Q: How does a binder grip a site that mixes greasy side chains with both acids and bases? The target is Fels-1 Prophage Protein-like protein from Pseudomonadota, and the binder is a nanobody, numbered sequentially rather than by an antibody scheme.

Target: MKRAWGLLALLGVAACAGAAGSKQALKTPVPGVVCDKYVCADSNGLSAPLTEKYLGKNAGKKLASLGDFDHTQFTFANGIFCDVKEKLCRKDRYYGMDGKRSGAIDQHTTNLLFHPQPAKK

Starting binder: EVQLLESGGGEVQPGGSLRLSCAASGFTFSHYDMSWYRQAPGKQREWVSHITVLGYTDYAESVKGRFTISRDNAKNTLYLQMSSLRAEDTAVYYCAREPSYKDGDPPVWGQGTLVTVKP

A: It has to cover hydrophobic surface while giving buried charges a partner. The structures and outcomes discussed here are all computed, not measured. Each mutant is compared with the baseline, the best design so far.

Q: What happens with tyrosine in place of the binder's His31 and serine in place of Tyr56?

A: The mutant ranks far worse, with no reliable pose. In the baseline, His31 rests against target Asp68 and Phe69, while Tyr56 hydrogen-bonds to target Asp36 and covers its Tyr38, Thr75, Phe76 and Ala77. Serine is probably too small to span that patch.

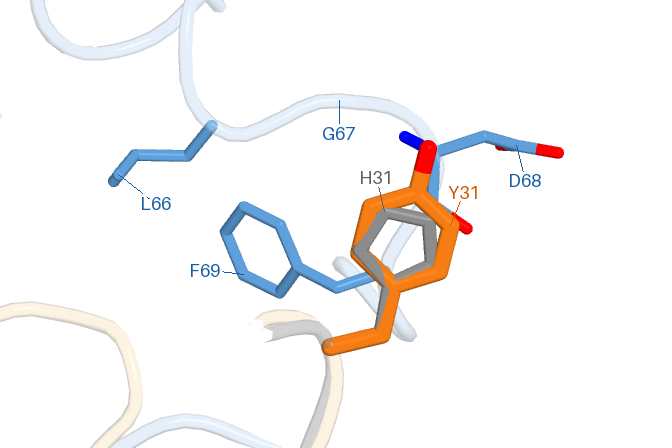
Tyrosine in place of His31, overlaid on the baseline pose near target Asp68 and Phe69, with the old side chain gray, the new orange and target residues blue. Throughout, dashed lines are the polar contacts of just the one model drawn; a bond that most other predictions lack is treated as absent in the text.

Q: And tryptophan in place of Tyr56, with arginine in place of Glu98?

A: This also ranks far lower and cannot be placed confidently. Tryptophan may crowd the tyrosine's site. Glu98 grazes target Arg93, Tyr95 and Arg101, so arginine there could meet repulsion.

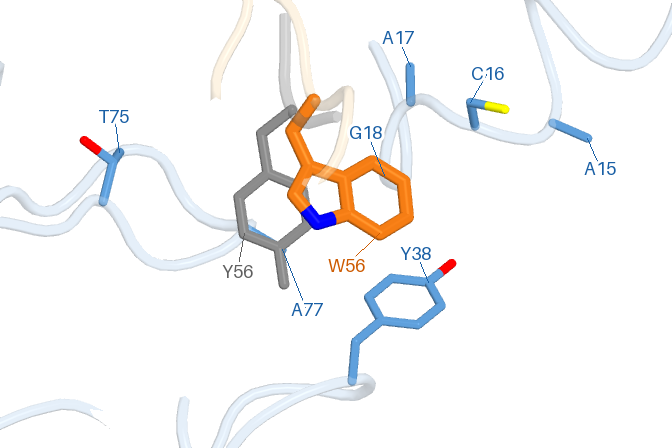
Tryptophan in place of Tyr56, overlaid on the baseline pose near target Tyr38, Thr75 and Ala77.

Q: What about glutamine in place of Asp33 and tryptophan in place of Gly55?

A: The modelled interface deteriorates sharply. Gln33 still meets target Arg93, but a neutral hydrogen bond replaces the salt bridge. Trp55 adds contact with target Leu66, which apparently cannot compensate and may bring strain of its own.

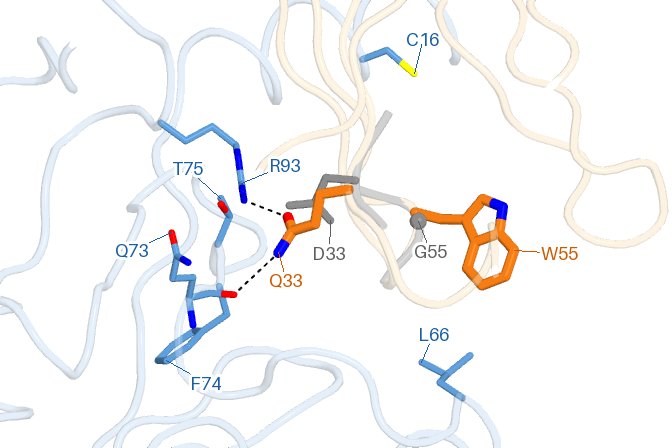
Glutamine in place of Asp33 and tryptophan in place of Gly55, with target Leu66 and Arg93.

Q: Methionine in place of Gly55, and histidine in place of Tyr56?

A: That ranks worse. Met55, like glycine, finds no lasting partner. The smaller His56 ring keeps target Tyr38 and Ala77 but loses target Thr75, Phe76 and the bond to Asp36, a plausible cost.

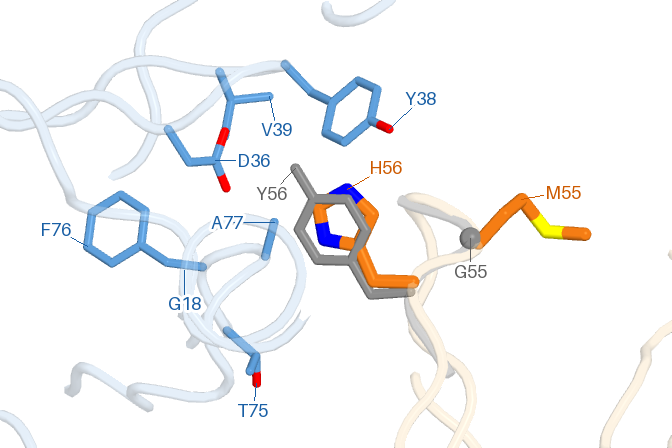
Histidine in place of Tyr56 and methionine in place of Gly55, with target Asp36, Tyr38 and Ala77.

Q: How does tyrosine in place of His31 fare alongside isoleucine in place of Thr57?

A: It outperforms the baseline in silico, and both substitutions are carried forward. In a shifted pose, Tyr31 keeps target Asp68 and Phe69, adds neighbouring Gly67 and hydrogen-bonds to the Asp68 backbone. Position 57 makes no consistent contact either way, though it could act indirectly. This suggests that Ser56 is the liability in the earlier Tyr31 mutant.

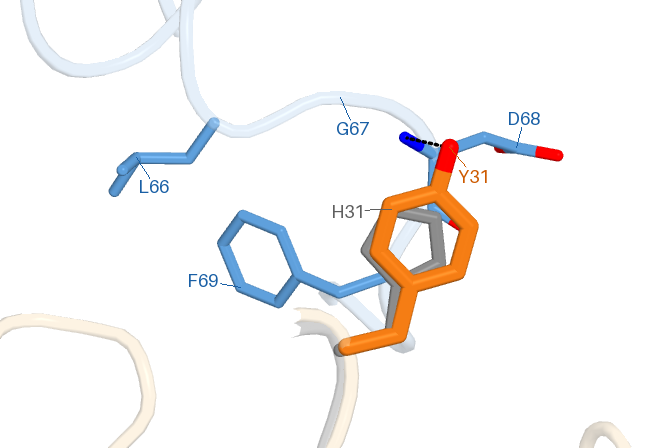
Tyrosine in place of His31, with target Gly67, Asp68 and Phe69.

Q: From there, phenylalanine in place of His50 and isoleucine in place of Pro99?

A: The pair is predicted to be very harmful. Phe50 keeps target Arg93 and adds Tyr94; Ile99 keeps target Tyr95 and adds Gln73. The binder moves and its Lys102 leaves target Phe69, but the contacts hardly explain so large a drop.

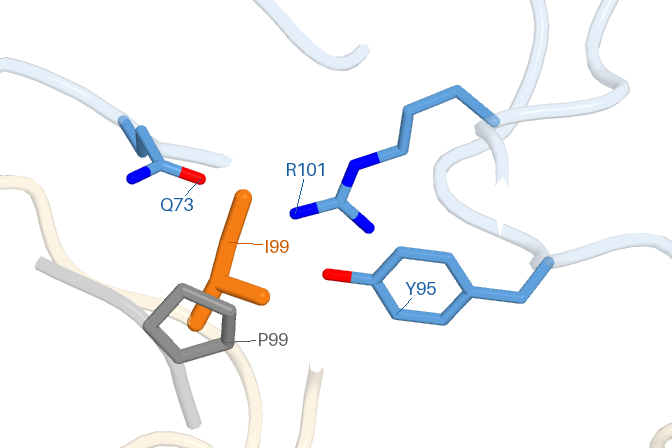
Isoleucine in place of Pro99, with target Gln73 and Tyr95.

Q: Alanine in place of His50, with isoleucine in place of Val53?

A: This ranks much lower. Ala50 scarcely reaches target Arg93, which histidine lies against, and Ile53 keeps target Phe69 but not Leu66. Binder Tyr101 and Lys102 also lose packing, so the disturbance seems to spread.

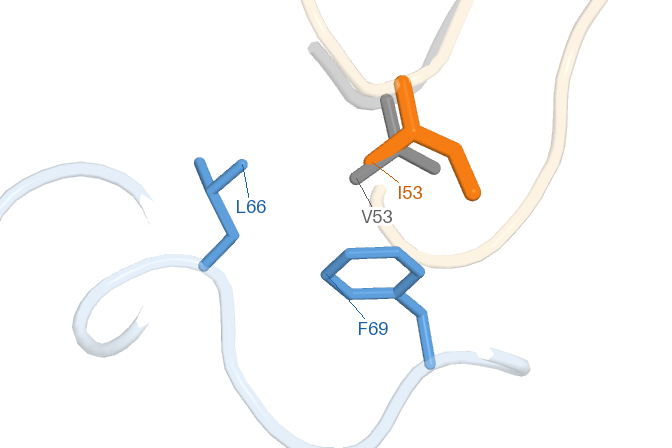
Isoleucine in place of Val53, with target Leu66 and Phe69.

Q: What of tyrosine in place of Leu54 and glycine in place of Ser100?

A: The mutant underperforms badly in silico. Tyr54 extends beyond target Val39 to Leu46, Phe69 and the Thr75 backbone, but the pose changes, and binder Tyr56 and Tyr101 lose hydrogen bonds to target Asp36 and Asp70, respectively. Position 100 only skims the target either way, though glycine may loosen its loop.

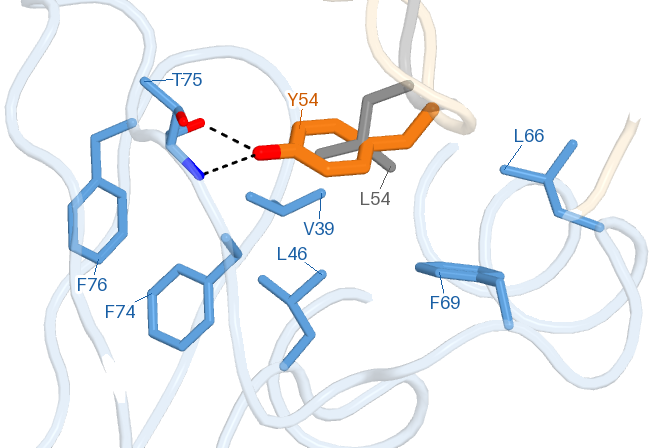
Tyrosine in place of Leu54, with target Val39, Leu46, Phe69 and Thr75.

Q: Serine in place of Asp58, and lysine in place of Tyr101?

A: It ranks lower. Ser58 gives up a salt bridge to target Lys23. Lys101 retains the backbone hydrogen bond to target Asp70, but loses the ring's contact with target Gln73 and its bond to Asp83. Either loss could matter.

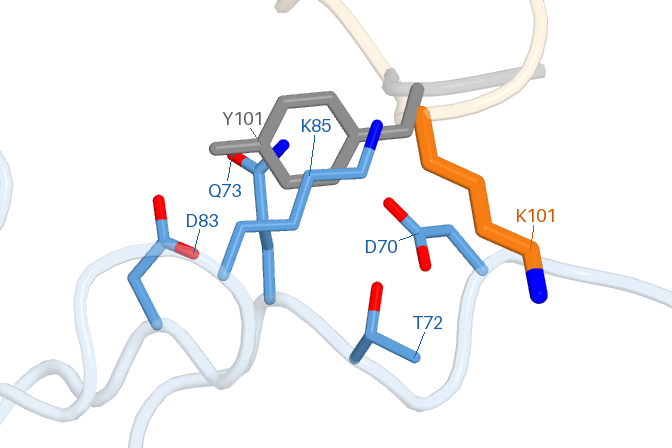
Lysine in place of Tyr101, with target Asp70, Asp83 and Lys85.

Q: And methionine in place of His50, with leucine in place of Tyr101?

A: The modelled interface deteriorates greatly. Met50 still lies against target Arg93, while Leu101 keeps only the backbone bond, abandoning target Gln73, Asp83 and Lys85. A purely greasy side chain probably suits that polar patch poorly.

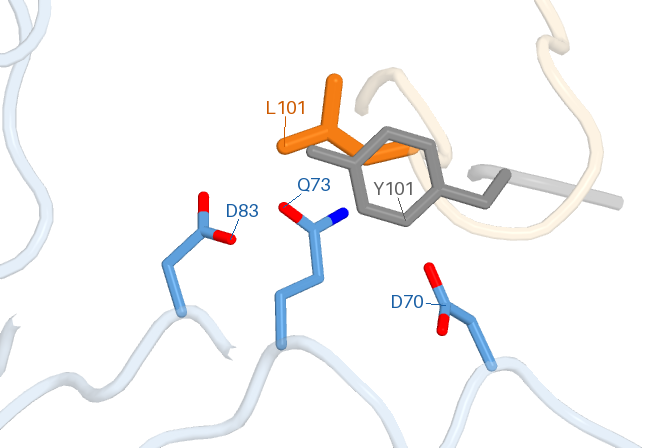
Leucine in place of Tyr101, with the old binder overlaid on the new pose near target Asp70, Gln73 and Asp83.

Q: What about asparagine in place of Asp105 and arginine in place of Pro107?

A: Together they are predicted to be helpful, and both join the baseline. Neither original residue holds the target, and only Arg107 now brushes it, at Tyr95. The binder resettles, bringing its Thr52, Leu54 and Tyr56 against target Arg93, Phe69 and Gly79, respectively, while Tyr56 loses its bond to target Asp36. The benefit looks indirect.

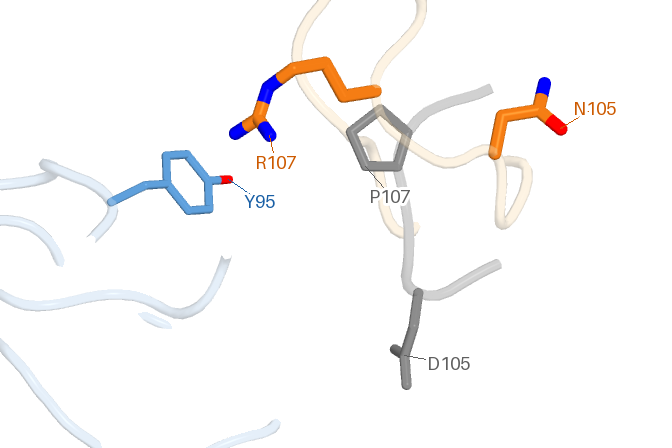
Arginine in place of Pro107 and asparagine in place of Asp105, with target Tyr95.

Q: Valine in place of Tyr101, and serine in place of Lys102?

A: That ranks far worse, leaving no dependable pose. In the baseline, Lys102 forms a salt bridge with target Asp68, and Tyr101 bonds to target Asp83. Neither short replacement offers the same chemistry.

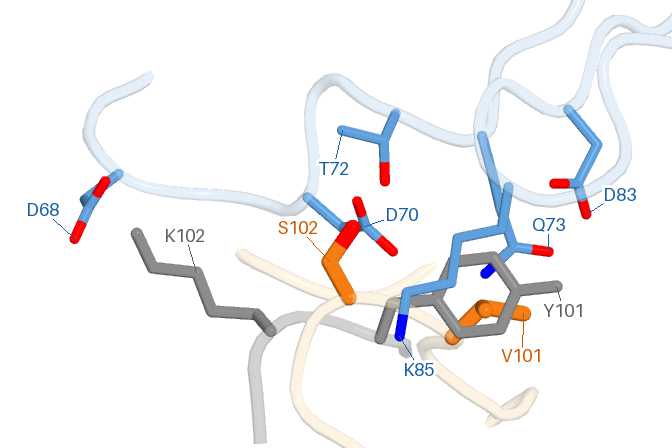
Valine in place of Tyr101 and serine in place of Lys102, overlaid on the baseline pose near target Asp68, Asp70 and Asp83.

Q: Histidine in place of Asp33, with arginine in place of Tyr101?

A: The mutant ranks far lower, and its placement is uncertain. Histidine removes the negative charge paired with target Arg93, while arginine may be repelled by target Lys85, where the tyrosine ring rests.

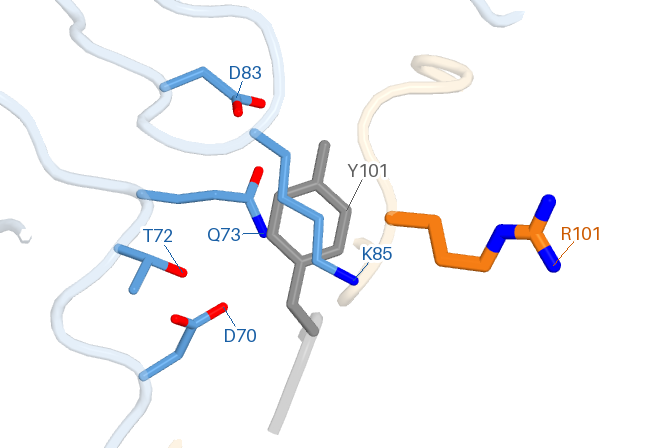
Arginine in place of Tyr101, overlaid on the baseline pose near target Asp83 and Lys85.

Q: How about phenylalanine in place of Tyr31 and arginine in place of Lys102?

A: These are predicted to be very harmful, conservative as they look. Phe31 keeps the ring contacts but has no hydroxyl for the target's Asp68 backbone. Arg102 preserves the salt bridge, yet the pose moves and binder Leu54 leaves target Leu46 and Phe69. The hydroxyl may help hold the binder in register.

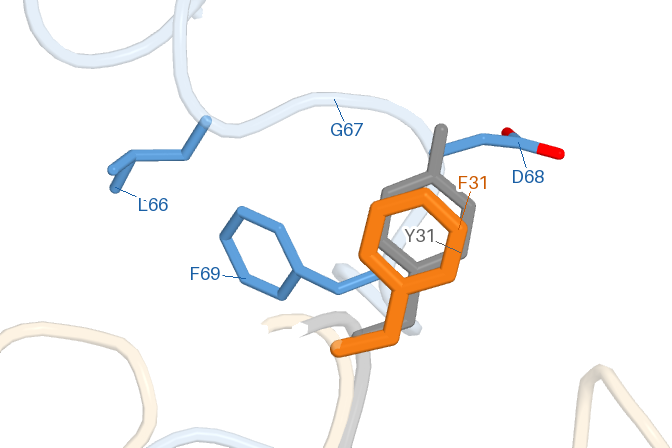
Phenylalanine in place of Tyr31, with target Gly67, Asp68 and Phe69.

Q: Glutamine in place of Tyr31, and histidine in place of Asp33?

A: This underperforms severely in silico, without a trustworthy pose. It removes both the ring lying on target residues 67 to 69 and the acid facing target Arg93, probably weakening two anchors at once.

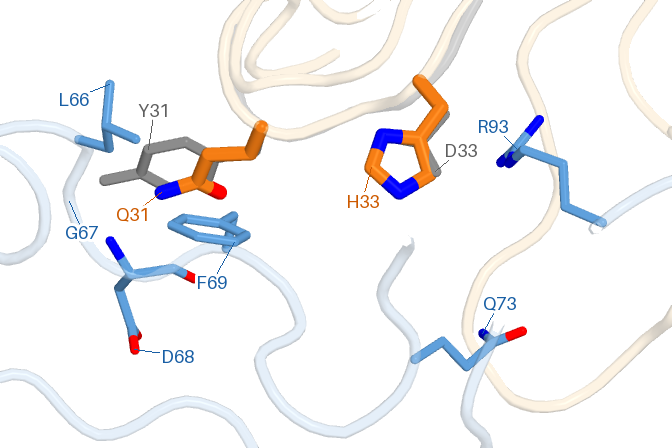
Glutamine in place of Tyr31 and histidine in place of Asp33, overlaid on the baseline pose near target Asp68, Phe69 and Arg93.

Q: And arginine in place of Tyr31, with proline in place of Arg107?

A: The modelled interface deteriorates. Arg31 stays against target Asp68 and Phe69 but loses Gly67 and the backbone bond. Pro107 settles onto target Tyr95 as the pose changes, so the two effects cannot be separated.

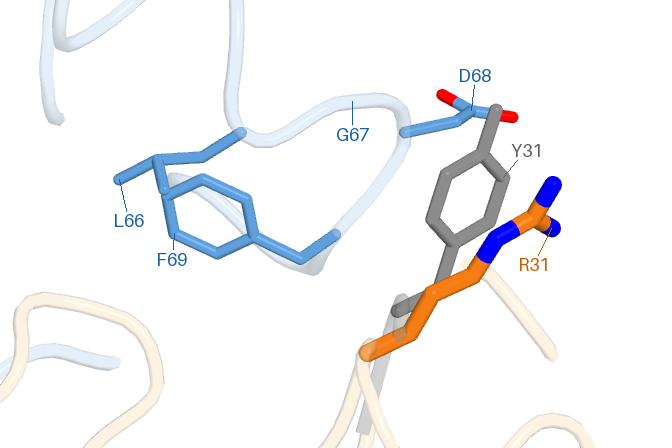
Arginine in place of Tyr31, with target Gly67, Asp68 and Phe69.

Q: Valine in place of Gly55, and alanine in place of Tyr56?

A: It ranks much worse, and no convincing pose emerges. Baseline Tyr56 spans target Cys16, Thr75, Ala77, Gly79 and Arg93, which a methyl group cannot do. Valine may also strain a turn that glycine allows.

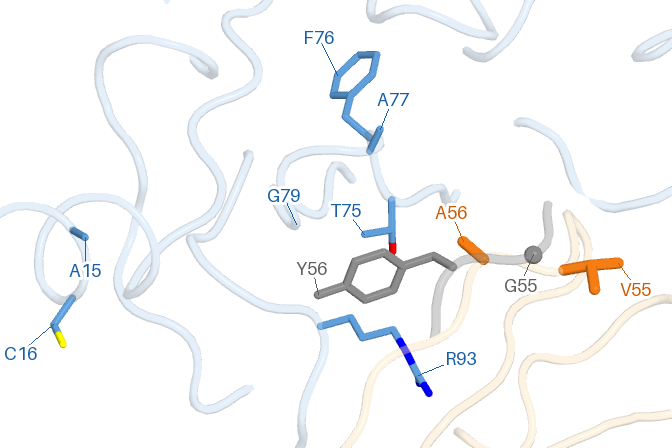
Alanine in place of Tyr56 and valine in place of Gly55, overlaid on the baseline pose near target Thr75, Ala77 and Arg93.

Q: What happens with valine in place of Leu54 and threonine in place of Ile57?

A: The mutant ranks far lower. Leu54 reaches target Val39, Leu46 and Phe69, whereas the shorter Val54 meets only target Leu66 in an altered pose. Position 57 still lacks a steady partner, so lost hydrophobic reach is one likely cause.

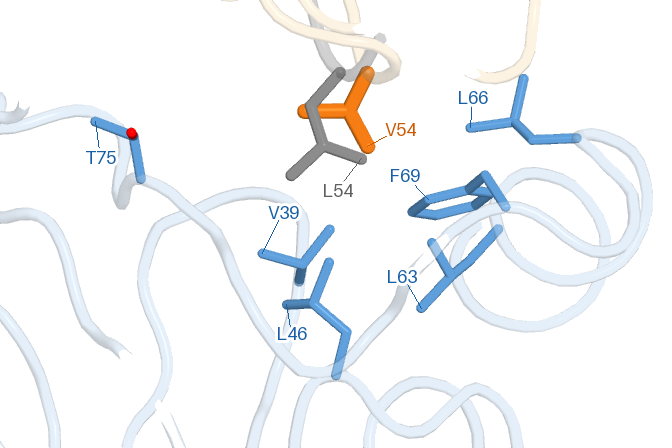
Valine in place of Leu54, with target Val39, Leu46, Leu66 and Phe69.

Q: And threonine in place of both Val53 and Ile57?

A: That is predicted to be very harmful, with the pose unresolved. Val53 sits against target Phe69, where a hydroxyl may be costly to bury. Ile57 has no stable contact, but an indirect role remains possible.

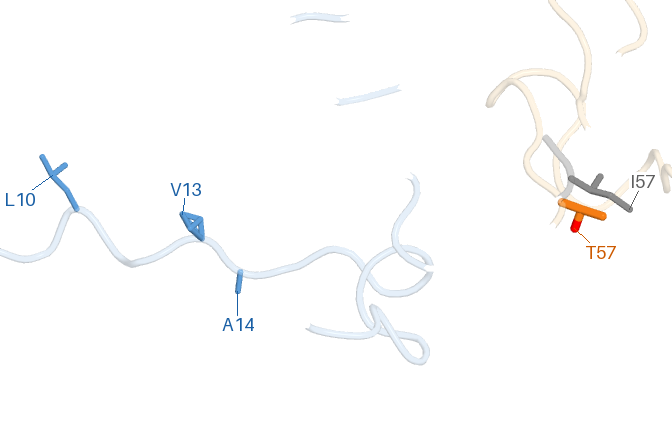
Threonine in place of Ile57, with target Leu10, Val13 and Ala14.

Q: Which design ranks highest overall?

A: The one carrying Tyr31, Ile57, Asn105 and Arg107. It ranks far better than the start, and its interface is predicted with confidence.

Its sequence: EVQLLESGGGEVQPGGSLRLSCAASGFTFSYYDMSWYRQAPGKQREWVSHITVLGYIDYAESVKGRFTISRDNAKNTLYLQMSSLRAEDTAVYYCAREPSYKDGNPRVWGQGTLVTVKP

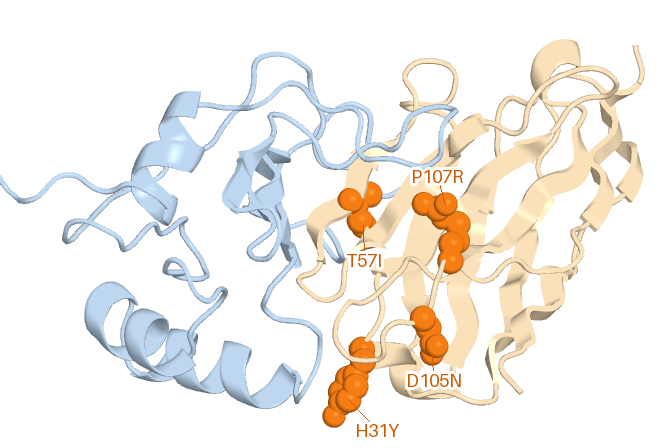
The whole final complex, with the target pale blue, the binder pale orange and side chains that differ from the start as orange spheres.

Q: So what does this target want from a binder?

A: The predictions favor tyrosines at binder positions 31, 56 and 101: a ring and hydroxyl for the target's loop around Asp68, a broad ring across its Thr75 and Ala77, and a ring that bonds to its Asp83. They also favor matched charges, with binder Asp33 and adjacent His50 at target Arg93, and binder Lys102 at target Asp68. Binder Val53 and Leu54 supply fitted aliphatic side chains around target Phe69. Ile57, Asn105 and Arg107 are worth keeping despite little direct contact.

Mutants that shrink the tyrosines, neutralize Asp33, replace His50 or Gly55, or alter the size or polarity of the aliphatic pair all rank lower. Because the substitutions come in pairs, each single-position preference remains an inference.